# Substitutions in an antibody Fv against a Bacillus DUF3903 protein

The target is a DUF3903 domain-containing protein from Bacillus.

Target sequence: MIHRYEIEFSIMYGGKVTNLQSTIIPASSLEEANEKLQSEVKRRLGTCRVKIDTASLCSSEDGRYIIEPK

Starting Fv: VH: EVQLVESGGGLVQPGGSLRLSCAASGFYLAFNVIHWVRQAPGKGLEWVASINTLTGSTYYADSVKGRFTISADTSKNTAYLQMNSLRAEDTAVYYCARFGGSVSGKTKTYWGQGTLVTVSS VL: DIQMTQSPSSLSASVGDRVTITCRASQSIYNYLAWYQQKPGKAPKLLIYSASKLESGVPSRFSGSRSGTDFTLTISSLQPEDFATYYCQQSLSTLRTFGQGTKVEIK

All complexes here are computer models, and the binding outcomes drawn from them are predicted, not measured.

## Mutant 1

This mutant has threonine in place of H:Asn32, aspartate in place of H:Leu54, lysine in place of H:Gly101 and glycine in place of L:Tyr32 (H: and L: mark the sequentially numbered heavy and light chains; target residues have no prefix). In the starting template, H:Leu54 lies against target Thr23, Ile25 and Glu40, and L:Tyr32 against Arg64. The other two graze Ser22.

The variant is predicted to be a far weaker binder than the template, with no reliable pose. Aspartate beside Glu40 may trade hydrophobic contact for repulsion.

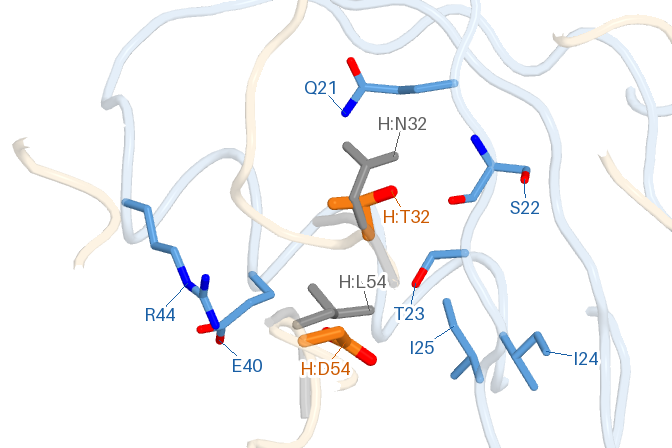
Aspartate in place of H:Leu54 and threonine in place of H:Asn32, overlaid on the template pose near target Thr23, Ile25 and Glu40 (old side chains gray, new orange, target blue). Dashes in these pictures mark polar contacts in a single prediction; the text follows the consensus of the predictions, so the two can differ.

## Mutant 2

Tyrosine goes in place of H:Phe27, methionine in place of H:Phe31 and glutamate in place of L:Tyr30. H:Phe31 nestles among target Phe9, Ile11, Val41, Arg44 and Leu45; H:Phe27 skims Gln21, and L:Tyr30 skims Glu61.

It would seem that these substitutions leave predicted affinity lower. The pose is uncertain, but flexible methionine may fill the hydrophobic patch less well than a ring, and glutamate may repel Glu61.

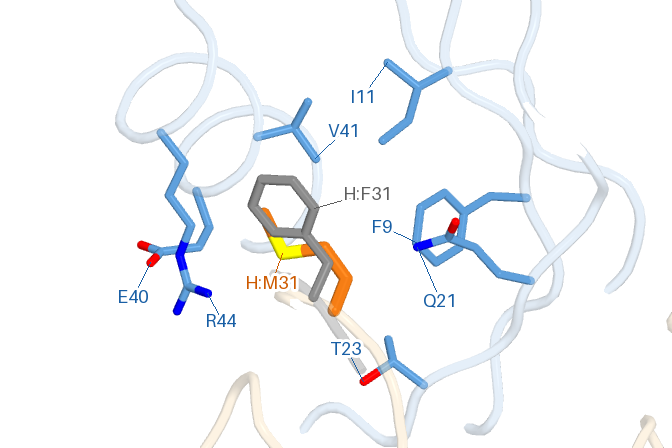
Methionine in place of H:Phe31, near target Phe9, Ile11 and Val41.

## Mutant 3

Aspartate stands in place of H:Tyr28, which contacts target Thr18 and Leu45, and glutamate in place of H:Leu54, the neighbor of Ile25 and Glu40.

According to the prediction, the pair makes the binder far worse at holding the target. No dependable pose emerges; acids probably suit neither partly nonpolar surface.

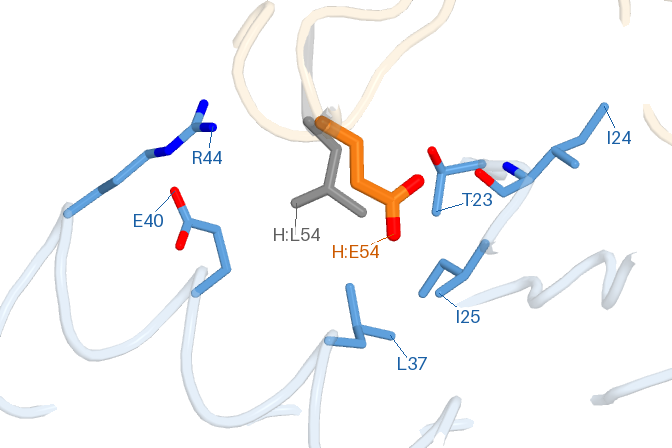
Glutamate in place of H:Leu54, overlaid on the template pose near target Ile25 and Glu40.

## Mutant 4

The substitutions are valine in place of H:Tyr28, tyrosine in place of H:Phe31, glutamate in place of H:Asn52 and alanine in place of H:Leu54. Both old aromatics touch target Leu45, H:Asn52 hydrogen-bonds to the Ile24 backbone, and H:Leu54 covers Ile25.

If these are engineered in, the target is expected to find the binder a far looser partner. Its placement is unresolved; a buried hydroxyl and smaller hydrophobic side chains are plausible costs.

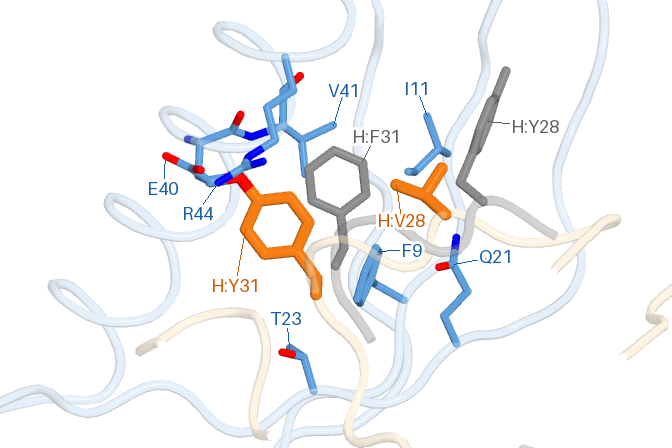
Tyrosine in place of H:Phe31 and valine in place of H:Tyr28, near target Phe9, Ile11 and Gln21.

## Mutant 5

Tryptophan goes in place of H:Asn52, tyrosine in place of H:Thr53, methionine in place of H:Thr107 and valine in place of L:Tyr32. The old heavy-chain residues hydrogen-bond to target Ile24, Arg44 and Glu8, respectively; L:Tyr32 rests on Arg64.

This variant is a far weaker predicted binder than the template and cannot be placed confidently. Bulky side chains may crowd sites where small polar ones fit.

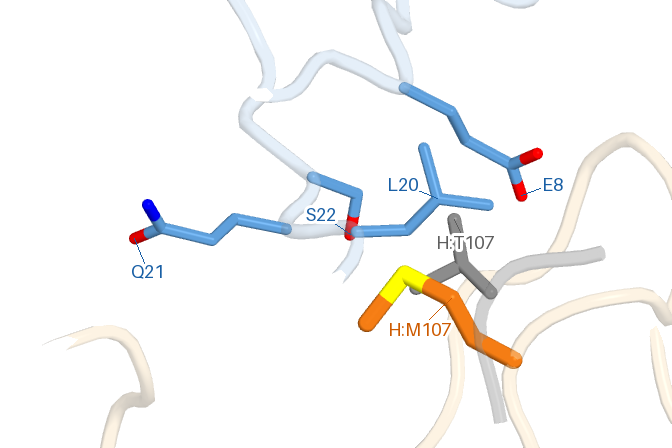
Methionine in place of H:Thr107, near target Glu8, Leu20 and Gln21.

## Mutant 6

Isoleucine sits in place of H:Val33, which brushes target Ser22, and tyrosine in place of L:Leu92, which brushes Arg4.

The pair seems to leave computed affinity higher, and this becomes the template. H:Ile33 meets Thr23 and Ile24, probably because its extra carbon reaches that strand. L:Tyr92 makes a backbone hydrogen bond with Arg4. Neither substitution is tested alone.

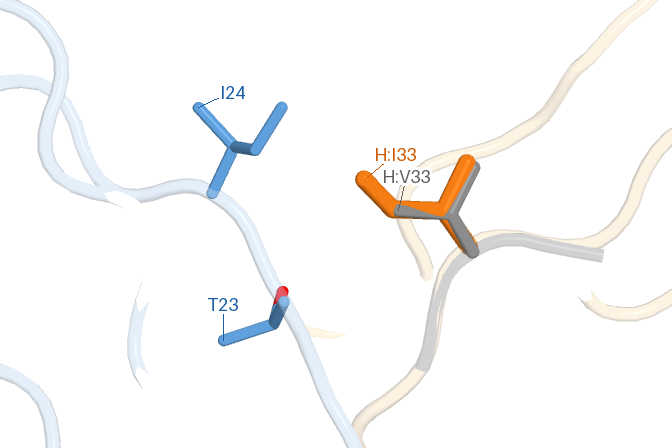
Isoleucine in place of H:Val33, near target Thr23 and Ile24.

## Mutant 7

This mutant carries valine in place of H:Tyr28, leucine in place of H:Ala30, and asparagine in place of both H:Phe31 and L:Tyr30. The old residues contact, in order, target Gln21, Arg44, the Phe9 patch and Glu61.

By the prediction, the binder becomes much worse at holding the target. No trustworthy pose results, but small, polar asparagine seems a poor match for the hydrophobic patch.

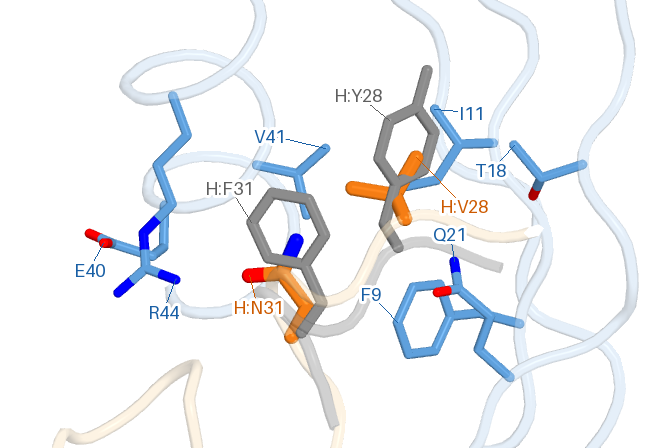
Asparagine in place of H:Phe31 and valine in place of H:Tyr28, near target Phe9, Ile11 and Thr18.

## Mutant 8

Glycine goes in place of H:Thr55, which grazes target Ile24 and Pro26, and asparagine in place of L:Tyr92, the partner of Arg4.

With these built in, the target is predicted to find a much looser partner. H:Gly55 has no lasting contact, L:Asn92 loses the Arg4 bond, and H:Leu54 loses its backbone bond with Arg44. Glycine may make CDR-H2 too flexible.

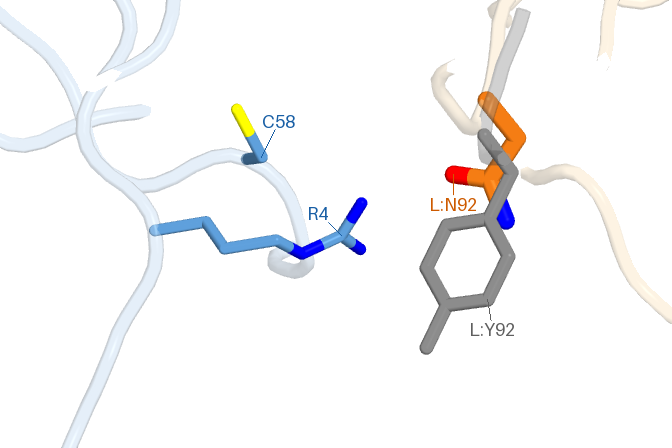
Asparagine in place of L:Tyr92, near target Arg4 and Cys58.

## Mutant 9

Isoleucine goes in place of both H:Tyr28 and H:Ser102, valine in place of H:Thr55 and serine in place of H:Gly101. H:Tyr28 touches target Thr18, Gln21 and Leu45, and H:Ser102 bonds to Glu6. H:Thr55 and H:Gly101 only skim the surface.

The variant is a stronger predicted binder than the template and replaces it. H:Val55 settles against Ile25 and Pro26, H:Ser101 hydrogen-bonds to Glu8, and H:Ile102 keeps the backbone bond with Glu6. H:Ile28 makes little contact. The added nonpolar packing and the hydroxyl facing Glu8 may both help.

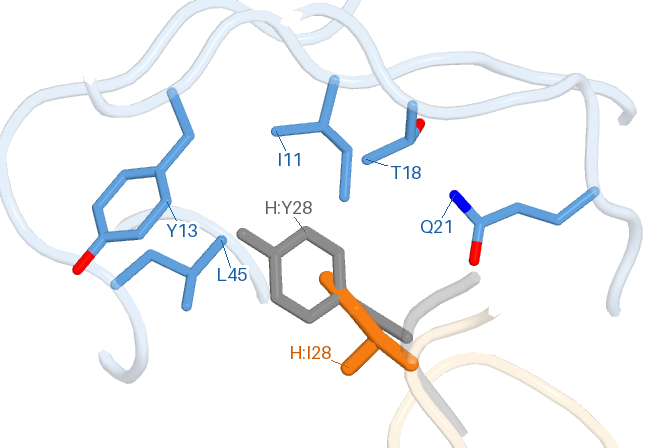
Isoleucine in place of H:Tyr28, near target Thr18, Gln21 and Leu45.

## Mutant 10

Serine returns in place of H:Ile102 and leucine in place of L:Tyr92. The outgoing residues make backbone bonds with target Glu6 and Arg4.

These reversions appear to leave predicted affinity about where it was, and the template stays. H:Ser102 swaps packing on Glu6 for another hydrogen bond, while L:Leu92 loses the Arg4 bond. Neither outgoing side chain seems essential.

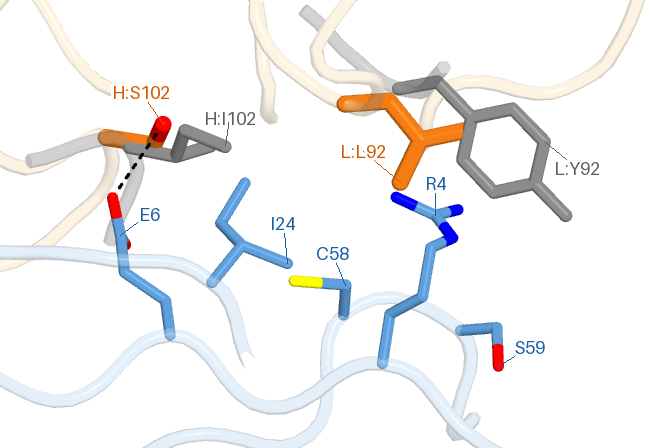
Serine in place of H:Ile102 and leucine in place of L:Tyr92, near target Arg4, Glu6 and Cys58.

## Mutant 11

Leucine goes in place of H:Asn52, arginine in place of H:Gly100, isoleucine in place of H:Val103 and asparagine in place of H:Thr107. H:Asn52 bonds to target Thr23 and Ile24, and H:Thr107 to Glu8. H:Gly100 grazes Glu6, and H:Val103 lies against Ser56 and Arg64.

The prediction has this binder far worse at holding the target. H:Leu52 touches Ile24 without hydrogen bonding, H:Arg100 finds no steady partner, H:Ile103 adds Cys58, and H:Asn107 makes a backbone bond with Glu8. Losing the H:Asn52 amide is one likely cost.

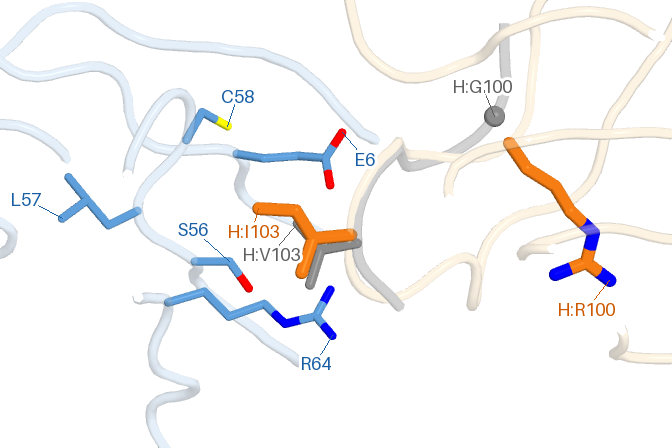
Isoleucine in place of H:Val103 and arginine in place of H:Gly100, near target Glu6, Ser56 and Arg64.

## Mutant 12

Arginine stands in place of H:Phe31, asparagine in place of H:Ile33 and histidine in place of H:Val55. The old residues cover the target's Phe9 patch and Ile24 through Pro26.

If these are introduced, the target is expected to find a far looser partner. The model settles on no convincing pose, presumably because polar groups now face nonpolar surfaces.

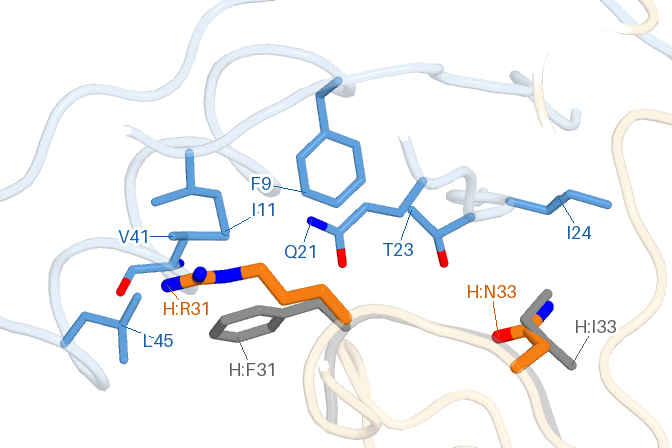
Arginine in place of H:Phe31 and asparagine in place of H:Ile33, overlaid on the template pose near target Phe9, Ile11 and Ile24.

## Mutant 13

Phenylalanine goes in place of H:Leu29, aspartate in place of L:Asn31 and leucine in place of L:Tyr92. H:Leu29 has no regular target contact, L:Asn31 brushes Arg64, and L:Tyr92 bonds with Arg4.

This variant is modelled as a far weaker binder than the template. L:Leu92 keeps the backbone bond, and the other two stay off the target. H:Asn32 and H:Asn52 lose bonds to Gln21 and Thr23, so the larger H:Phe29 may shift the heavy-chain loops.

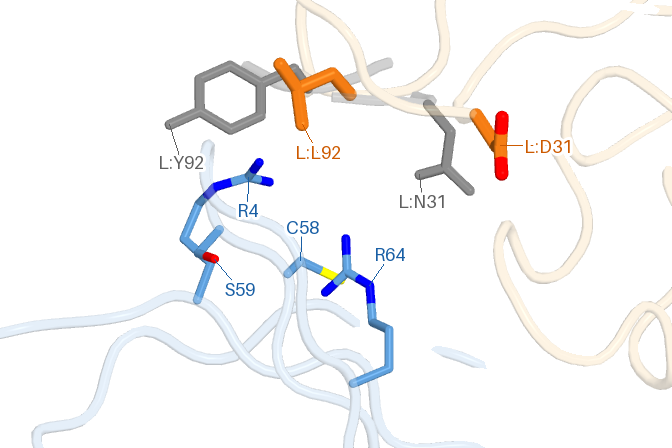
Leucine in place of L:Tyr92 and aspartate in place of L:Asn31, near target Arg4 and Arg64.

## Mutant 14

This mutant has glutamine in place of H:Gly100, arginine in place of H:Lys106 and phenylalanine in place of L:Tyr92. H:Lys106 touches target Leu20 and forms a salt bridge with Asp53; the others adjoin Glu6 and Arg4.

It would seem that predicted affinity stays about level, so the template is kept. H:Arg106 bridges Glu8 and Asp53, L:Phe92 meets Ile66, and H:Gln100 makes no stable contact. L:Tyr32 loses Cys58, perhaps offsetting the gains.

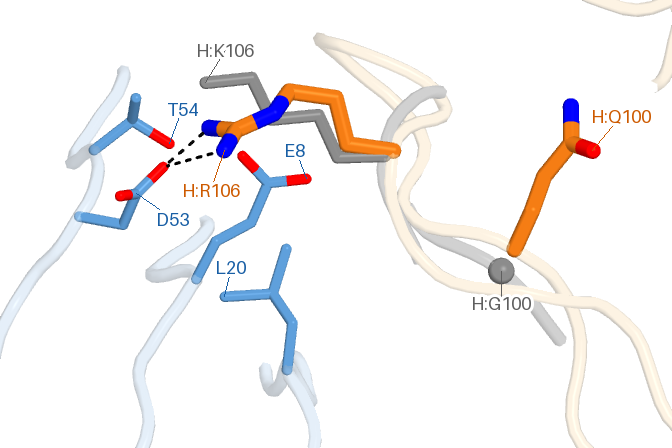
Arginine in place of H:Lys106 and glutamine in place of H:Gly100, near target Glu8 and Asp53.

## Mutant 15

Lysine goes in place of H:Thr53, which hydrogen-bonds to target Arg44, and tyrosine in place of H:Leu54, which rests on Ile25 and Glu40.

According to the prediction, the binder becomes much worse at holding the target. The pose is unreliable; lysine may repel Arg44, and tyrosine may be too large.

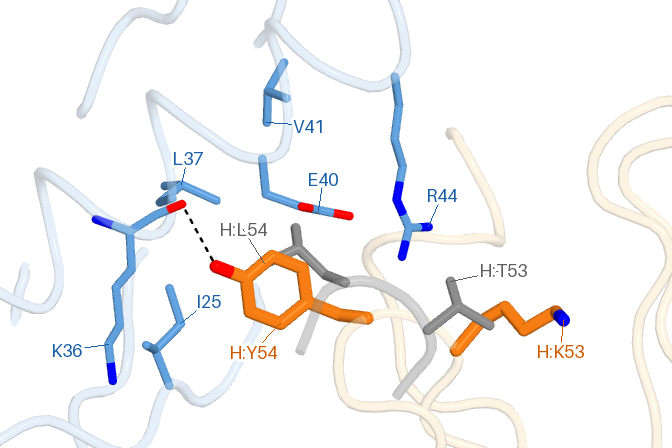
Tyrosine in place of H:Leu54 and lysine in place of H:Thr53, near target Ile25, Glu40 and Arg44.

## Mutant 16

Valine goes in place of H:Leu29, methionine in place of H:Ile34 and serine in place of L:Thr94. Only L:Thr94 reaches the target, faintly, at Arg4.

With these engineered in, the target is predicted to find a tighter partner, which becomes the template. None of the new residues holds a target contact, so direct contacts do not explain the gain. H:Gly26 and H:Ile28 add backbone bonds with Asn19 and Gln21, suggesting that CDR-H1 resettles.

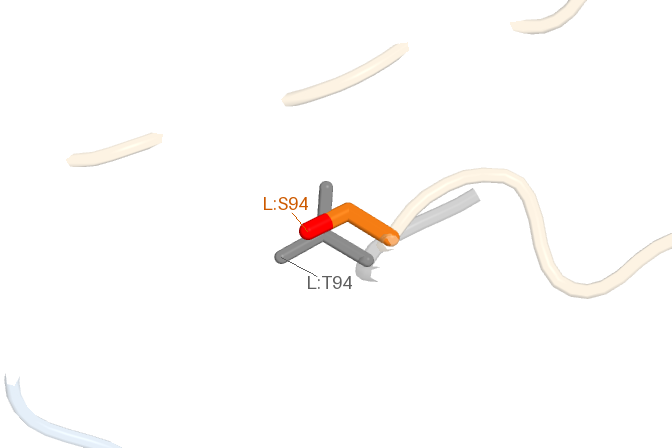
Serine in place of L:Thr94, with no target residue near enough to draw.

## Mutant 17

Arginine goes in place of both L:Tyr30, which leans on target Glu61, and L:Tyr32, which bonds to the Cys58 and Ser60 backbone.

This variant is a weaker predicted binder than the template. L:Arg30 bonds to the Ser59 backbone, and L:Arg32 to that of Leu57 and Cys58, while heavy-chain packing on Gln21 is reduced. Flexible, charged side chains may cost more to fix in place than rings.

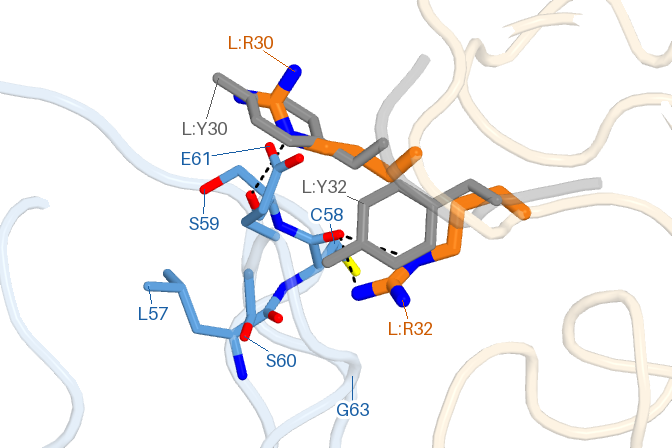
Arginine in place of L:Tyr30 and L:Tyr32, near target Cys58, Ser59 and Glu61.

## Final design and target preferences

Mutant 16 is the best design, predicted to bind far better than the start. It combines the substitutions of mutants 6, 9 and 16.

Final Fv: VH: EVQLVESGGGLVQPGGSLRLSCAASGFIVAFNIMHWVRQAPGKGLEWVASINTLVGSTYYADSVKGRFTISADTSKNTAYLQMNSLRAEDTAVYYCARFGSIVSGKTKTYWGQGTLVTVSS VL: DIQMTQSPSSLSASVGDRVTITCRASQSIYNYLAWYQQKPGKAPKLLIYSASKLESGVPSRFSGSRSGTDFTLTISSLQPEDFATYYCQQSYSSLRTFGQGTKVEIK

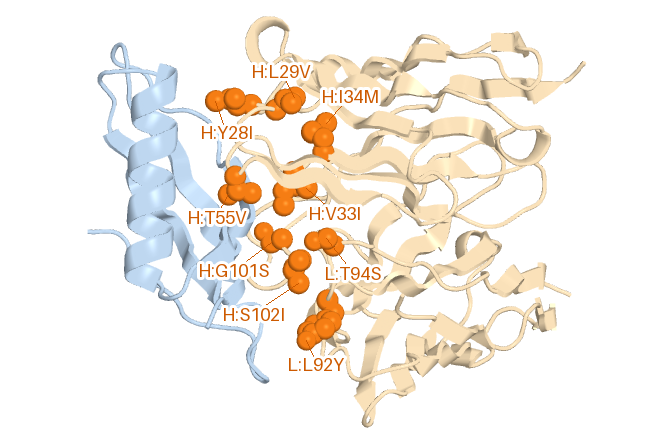
The final complex, with the target pale blue, the binder pale orange and substituted side chains as orange spheres.

The predictions favor phenylalanine at H:31, against target Phe9, Ile11, Val41 and Leu45, and medium aliphatic residues at H:33, H:54 and H:55 along Ile24 to Pro26. Between these they favor compact hydrogen-bonding residues: H:Asn32 for Gln21, H:Asn52 for Thr23 and Ile24, and H:Thr53 for Arg44.

For the target's acidic strands, they favor CDR-H3 backbone bonds with Glu6, serines at H:101 and H:104 facing Glu8, and lysine or arginine at H:106 facing Asp53. Tyrosines at L:30 and L:32 suit the Cys58 to Glu61 loop, while H:102 and L:92 allow some variation.

They disfavor replacing H:Phe31, acids at H:54, bulky residues at H:52 to H:54, and glycine at H:55. Supporting positions such as H:29 may matter without touching the target. Because every mutant combines substitutions, each single-position preference remains an inference.